# A Nanobody on an ASCH Domain: Reading an Interface Edit by Edit

The target is an ASCH domain-containing protein from Sphingomonadaceae, and the binder is a nanobody of 117 residues. Both chains are numbered sequentially as shown.

Target sequence: MMHPSVSALWQHYRQLHPDAPPGLPPVEHFCDNQAEADQCAQLVVQGIKQATSSALVAYRIAQEALPQAGHLVIITSWAGEAKAIIRTHTVTLCRFGDVSARFAWLEGEGDRSLASWRAAHRAFWTRTLAGTGQVVDDDLQVVCEMFDTVLIAPPA

Starting nanobody: QVQLVESGGGLVQAGDSLRLSCAASGRTPPIYGYGWFRQAPGKERERVASINIFSGSTDYADSVKGRFTISRDNAKRTLYLQMNTLKPEDTAVYYCAALLMSGRTYWGQGTQVTVSS

Modelled complex:
């Protein structure tokens, strides 16, 4: 399952950050299909994708704390090849209707417009939150997470 | 952090049935669903089945519809894939996945299924 590049990238991070935690951080890719997963990974590598968003209700249902500054994730391609390590620096809560054009730009997907962001996330949360009783309207609470790309994997 | 461990793979004959299990342990991240994916040698990983944990809605790849069934046991934190009428084309490494609310996917280590003719 684990592509060898994942431990290699983590070892490299630990060499650069001697006080890094000993355990492997979460290893994830974006989206549930190859084209979008690979595109988002590349956007992270390029420094274009600097944010992600979630519905607060999902954290409440799961009884999990919000992500915190300093949180690390290893981002992979669809195939599981390590592409980058990201570190959360800012987490805010915002109504869906109040998400800014600046945040949509930082999330970096599609044409980076607010209109595109709203359409994509309304569709995603309408599908994924079906059955919760949650209505996807302007009052939906959004967890806005901003991160830095702190290490990029070398070319394969 | 969640860990996903697949089990139940093996070598079987065409026409046989097999049930895969995926045990989830550790902190549960905000998820909306689980899925089974597979990767045959030299092929891209493909979605086989998924289930939304809120609605219970399921979705299947056309190649497995009517033969495979995804299910879960919340109390045991276990995901299942019942695979009936197996074909040699079903030979692959099968992966359990957590579908995160952030739009990211977290993978298990995979289990090999080999279907001989």

In the modelled starting complex, CDR3 ran beside target residues E28 to C31. Binder G103 and T105 paired through their backbones with target C31 and H29, while binder R104 formed a salt bridge with target E28. CDR1 and CDR2 covered a more apolar surface: binder P30 lay against target A58 and Y59, and binder F54 against target I61, L129, G131 and T132. Binder R27 formed a salt bridge with target E64.

The structures are models, and every effect on binding described here comes from a calculated interface score, not from an experiment. Each design edited the parent sequence, meaning the best one so far.

## 1. F54→Y

F54, in CDR2, packed against target I61, L129, G131 and T132. The edit kept the aromatic ring and added a hydroxyl.

It was computed to be neutral, so the parent sequence stayed as it was. Y54 kept all four contacts, while the backbone hydrogen bond from binder T28 to target E64 disappeared. The similar ring probably explains the similar result.

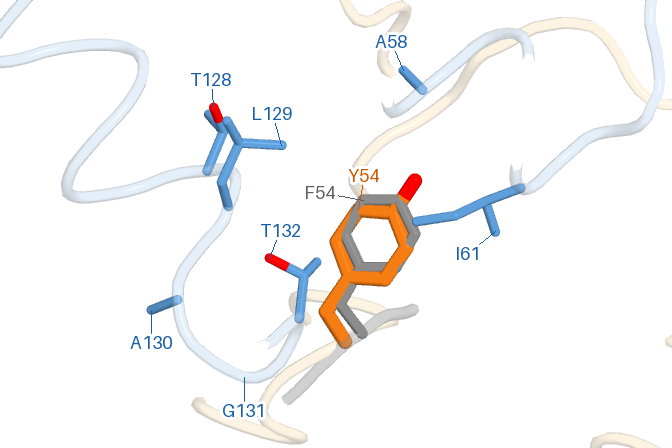
F54→Y in CDR2 (old side chain gray, new one orange), with target A58, I61, T128, L129, A130, G131 and T132 in blue. Throughout, dashed lines are the polar contacts of just the one model drawn; some don't hold up in repeat predictions, and the text doesn't count them.

## 2. P30→W / Y32→N

Both edits fell in CDR1. P30 packed on target A58 and Y59, and Y32 on target F124 and T128. One edit brought in a large aromatic, while the other replaced an aromatic with a small polar residue.

Together they were computed to be strongly unfavorable, and the parent sequence was kept. The model gave no trustworthy position for either new side chain. Tryptophan's bulk or the loss of tyrosine's ring could be responsible, but the pair cannot separate them.

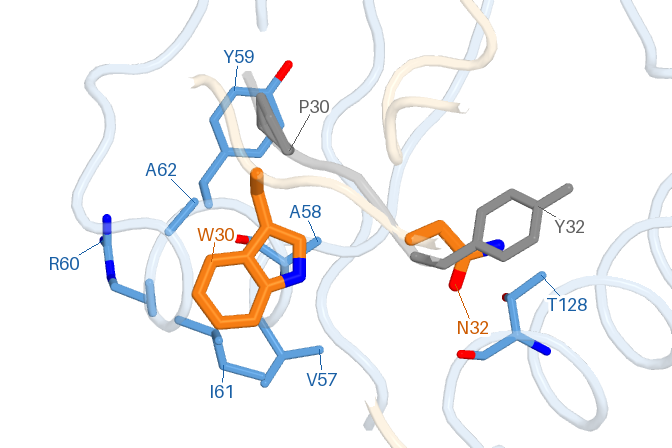
P30→W and Y32→N laid onto the parent's pose, near target V57, A58, Y59, R60, I61, A62 and T128.

## 3. P30→A / M101→F / G103→Y / T105→S

P30 again touched target A58 and Y59. In CDR3, M101 packed on target A58, T128 and L129, G103 paired with the backbone of target C31, and T105 paired with target H29 while its side chain hydrogen-bonded to the backbone of C31.

The combination was computed to be unfavorable and was set aside. Its new contacts could not be modelled reliably. Added bulk at 101 and 103 may have crowded the loop, though no single edit can be blamed.

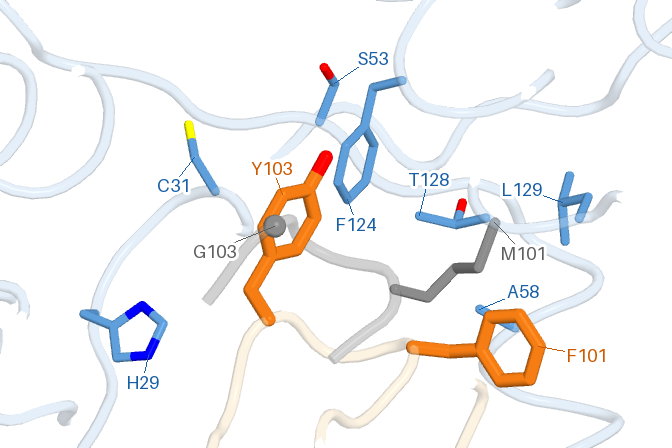
M101→F and G103→Y in CDR3, near target H29, C31, S53, A58, F124, T128 and L129.

## 4. M101→A

This edit cut the M101 side chain, which packed on target A58, T128 and L129, down to a methyl group.

Despite that loss, it was computed to be favorable, and A101 entered the parent sequence. A101 made only slight contact with target S53, S54, A58 and F124. Binder P30 now also reached target A62 and E64, while backbone hydrogen bonds from binder T28 to E64 and from R45 to W78 were lost. A smaller residue may have let the neighboring loops settle closer.

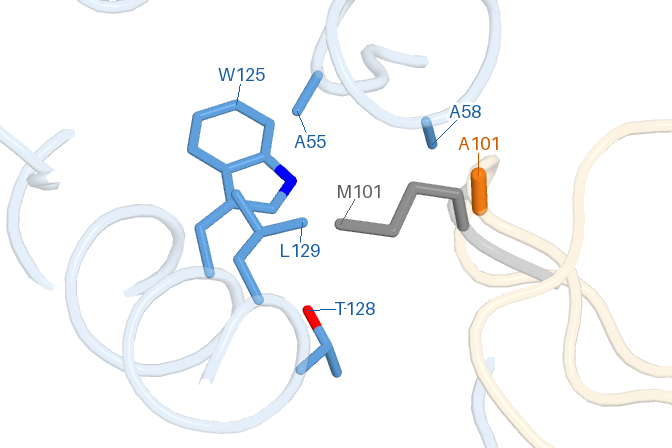
M101→A in CDR3, near target A55, A58, W125, T128 and L129.

## 5. P30→K

In the new parent sequence, P30 packed on target A58, Y59, A62 and E64. Lysine put a long, positively charged chain there.

The edit was computed to be strongly unfavorable, so P30 remained. No dependable placement emerged for K30. Target E64 might have attracted the charge, but the cost of placing it beside apolar A58 and A62 probably outweighed that.

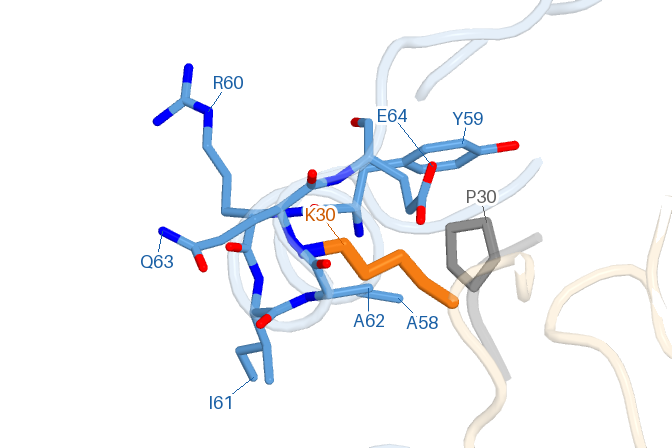
P30→K laid onto the parent's pose, near target A58, Y59, R60, I61, A62, Q63 and E64.

## 6. T28→Y

T28, in CDR1, sat at the edge of the interface, with only marginal contact to target E64. Tyrosine offered a much larger aromatic surface.

The change was computed to be neutral and was not carried forward. Y28 touched E64 no more than T28 had, although the backbone hydrogen bond from binder R45 to target W78 returned. The added ring probably found little target surface to cover.

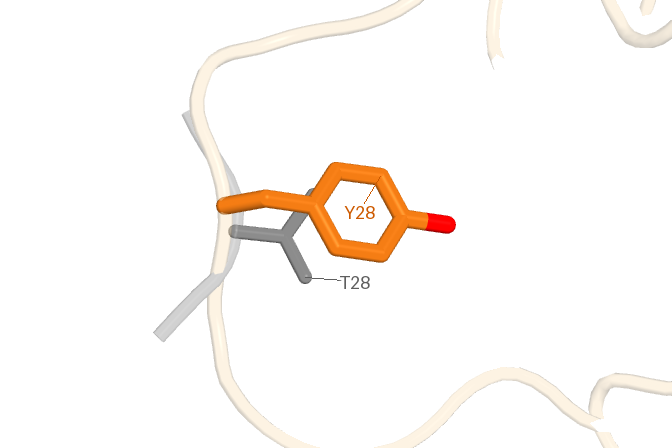
T28→Y in CDR1, where no target residue lies close enough to be drawn.

## 7. S102→K

S102, in CDR3, made a hydrogen bond to target T52 through its backbone. The edit replaced a small polar side chain with a long charged one.

It was computed to be strongly unfavorable, and S102 was retained. The variant's contacts could not be predicted with confidence. Lysine's size or charge may be poorly accommodated here.

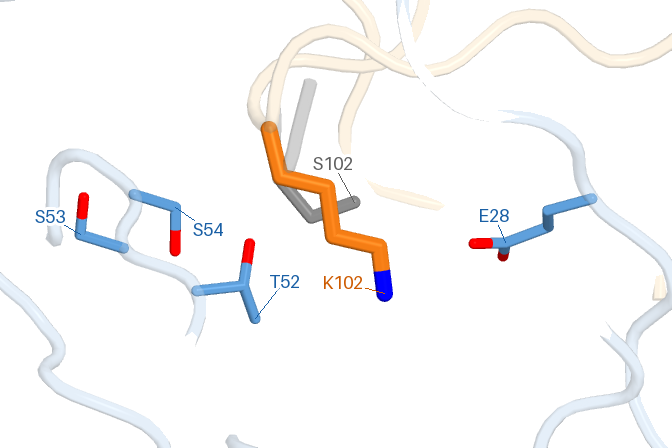
S102→K in CDR3, near target E28, T52, S53 and S54.

## 8. F54→Y

The first edit came up again, now with A101 in the parent sequence. F54 still packed on target I61, L129, G131 and T132.

This time it was computed to be strongly favorable, and Y54 was carried forward. The listed contacts were unchanged, so they do not explain the gain. The contrast with the earlier result suggests that the value of the hydroxyl depends on its surroundings.

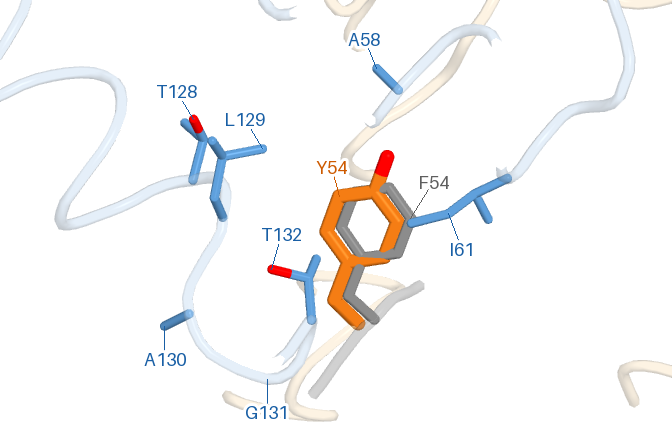
F54→Y in CDR2 of the A101 parent, near target A58, I61, T128, L129, A130, G131 and T132.

## 9. Y32→H / L99→I / S102→L / T105→V

Y32 packed on target F124 and T128, L99 lay close to target D32, and S102 held its backbone hydrogen bond to T52. T105 paired with H29 and hydrogen-bonded to the backbone of C31 through its side chain.

The set was computed to be strongly unfavorable, leaving the parent sequence unchanged. The new contacts remained unresolved. Valine cannot replace threonine's side-chain hydrogen bond, which may have contributed, but the four effects are entangled.

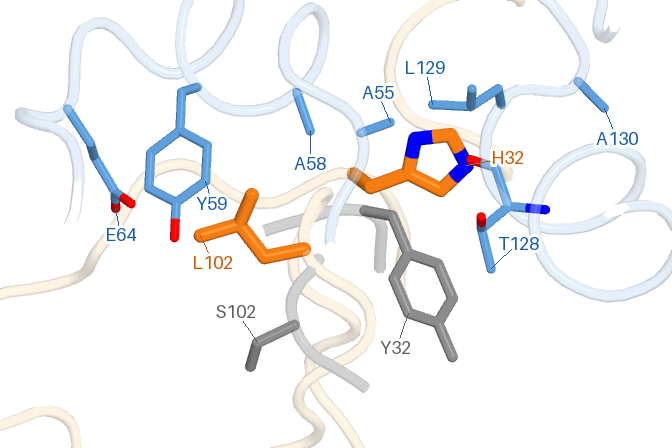
Y32→H and S102→L, near target A55, A58, Y59, E64, T128, L129 and A130.

## 10. L99→S / T105→Q

Both edits were in CDR3. L99 made only marginal contact with target D32, while T105 paired with H29, packed on it and hydrogen-bonded to the backbone of C31.

The pair was computed to be favorable, and both residues joined the parent sequence. S99 had no lasting target contact. Q105 kept the pairing with H29 and also packed on D32, but lost the bond to C31. Binder R45 gained side-chain hydrogen bonds to H29 and the backbone of W78, while binder W107 no longer packed on W78. Polar side chains may suit the surroundings of charged D32, though the two contributions remain unseparated.

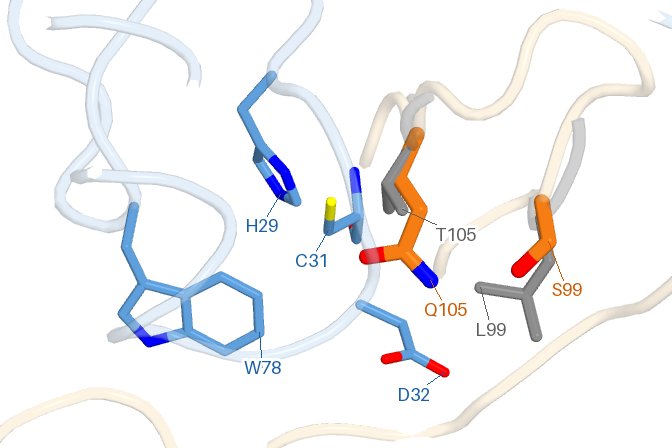
T105→Q and L99→S in CDR3, near target H29, C31, D32 and W78.

## 11. G103→L

G103 paired with target C31 through its backbone and had no side chain. Leucine added an apolar one.

The edit was computed to be unfavorable, so glycine stayed. L103 kept the pairing and packed on target F124, but the hydrogen bond from binder R45 to H29 was lost. Any benefit from the new apolar contact was apparently outweighed, perhaps by the cost of fitting a larger residue.

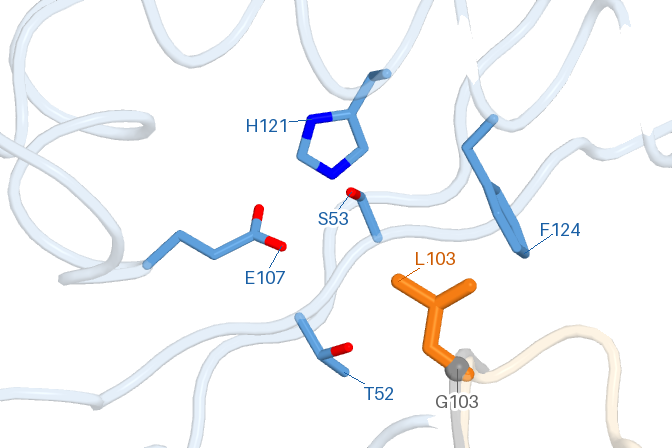
G103→L in CDR3, near target T52, S53, E107, H121 and F124.

## 12. Y54→Q

Y54 packed on target I61, L129, G131 and T132. Glutamine is polar and has no ring.

The replacement was computed to be strongly unfavorable, and Y54 was kept. The whole binder shifted in the model. Q54 only grazed target R127, T128 and A130, while binder R27 lost its salt bridge with E64 and P30 lost A58 and Y59. New contacts elsewhere, including a hydrogen bond from binder R47 to target Q34, did not compensate. Losing the aromatic surface is the likely cause.

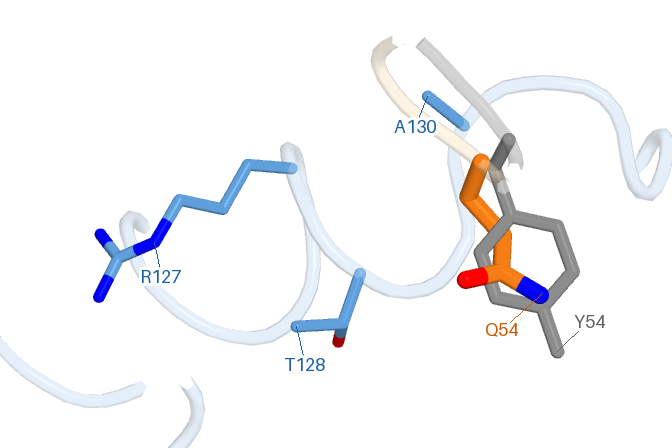
Y54→Q in CDR2, with the old binder laid onto the new pose, near target R127, T128 and A130.

## 13. Y54→L / R104→N

Y54 held the same CDR2 contacts as before. In CDR3, R104 packed on target E28, H29 and F30 and formed a salt bridge with E28.

The double edit was computed to be unfavorable and was not adopted. L54 kept only I61 and T132. N104 still packed on its three neighbors, but a hydrogen bond to E28 replaced the salt bridge. Binder R27 also lost its salt bridge with E64. A smaller apolar surface at 54 and a missing charge at 104 are both plausible causes.

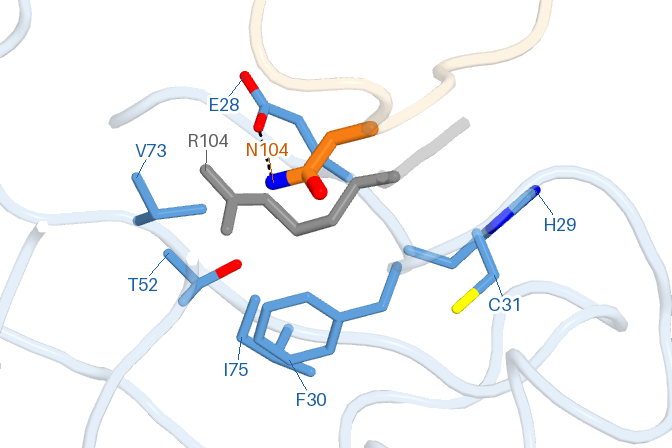
R104→N in CDR3, near target E28, H29, F30, C31, T52, V73 and I75.

## 14. P30→R / Y32→H / S55→G / Y106→A

P30 packed on target A58, Y59, A62 and E64, and Y32 on F124 and T128. S55 lay near A130 and G131, and Y106 near V27 and E28, both with slight contact.

The group was computed to be strongly unfavorable, so the parent sequence stood. No convincing arrangement of the new side chains was found. Arginine's charge beside the apolar helix surface may have hurt, but the other three edits could have contributed.

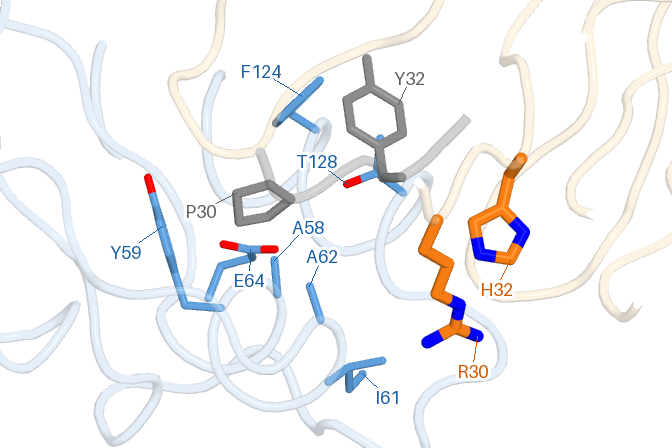
P30→R and Y32→H laid onto the parent's pose, near target A58, Y59, I61, A62, E64, F124 and T128.

## 15. Y32→T / S102→N / Q105→G / Y106→V

Y32 packed on target F124 and T128, and S102 hydrogen-bonded to T52 through its backbone. Q105 paired with H29 and packed on H29 and D32, while Y106 made slight contact with V27 and E28.

Together the edits were computed to be favorable, and all four were carried forward. T32 kept only a slight contact with A58. N102 preserved the bond to T52, and G105 preserved the pairing with H29. Binder W107 regained packing on W78 and a hydrogen bond to its backbone, while R45 lost its bonds to H29 and W78. Keeping the backbone bonds may have mattered more than the lost side-chain contacts, but the four effects cannot be divided.

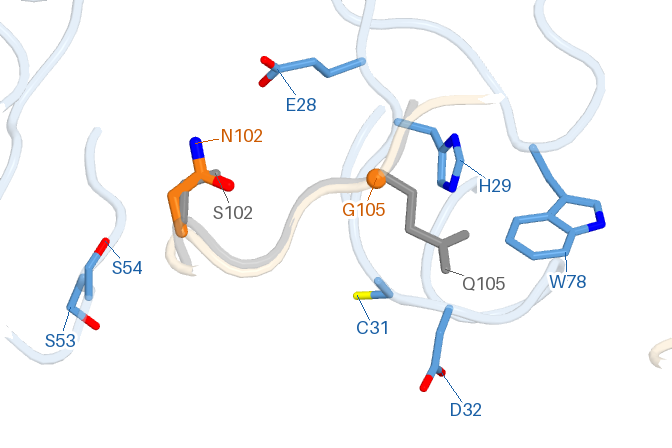
Q105→G and S102→N in CDR3, near target E28, H29, C31, D32, S53, S54 and W78.

## The Final Design

This last parent sequence was the best overall, and its combined changes were computed to be strongly favorable relative to the start.

Final nanobody: QVQLVESGGGLVQAGDSLRLSCAASGRTPPITGYGWFRQAPGKERERVASINIYSGSTDYADSVKGRFTISRDNAKRTLYLQMNTLKPEDTAVYYCAASLANGRGVWGQGTQVTVSS

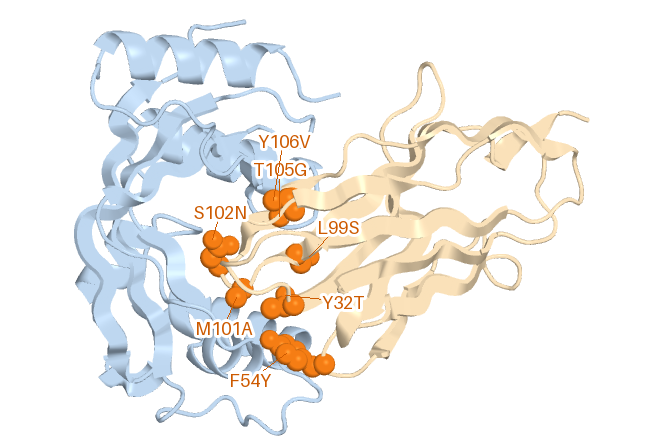
The whole final complex, with the target pale blue, the binder pale orange and the side chains that differ from the start shown as orange spheres.

## What This Target Wants from a Binder

The predictions favored an aromatic residue at binder position 54, against target I61, L129, G131 and T132. Tyrosine did best once position 101 was small, and glutamine was strongly unfavorable. Leucine also fell short, though only alongside a change at 104. Proline suited position 30, on target A58, Y59, A62 and E64: lysine failed alone, and tryptophan, alanine and arginine failed in combinations.

In CDR3, the predictions favored backbone pairing with target H29 and C31. Glycine suited position 103, where leucine was unfavorable alone. Position 102 accepted serine or, within a favorable group, asparagine, but not lysine. Position 105 tolerated several side chains while its pairing with H29 persisted. Arginine at 104 matched the negative charge of target E28, although its replacement was never tested alone. Arginine at 27 likewise faced target E64 and was never edited.

Tyrosine at 32 appeared dispensable in one favorable group, yet other replacements there sat in failed ones, so its role is unsettled. Overall, the predictions advise against positive charge at 30 or 102, bulk at 103, and loss of the aromatic ring at 54.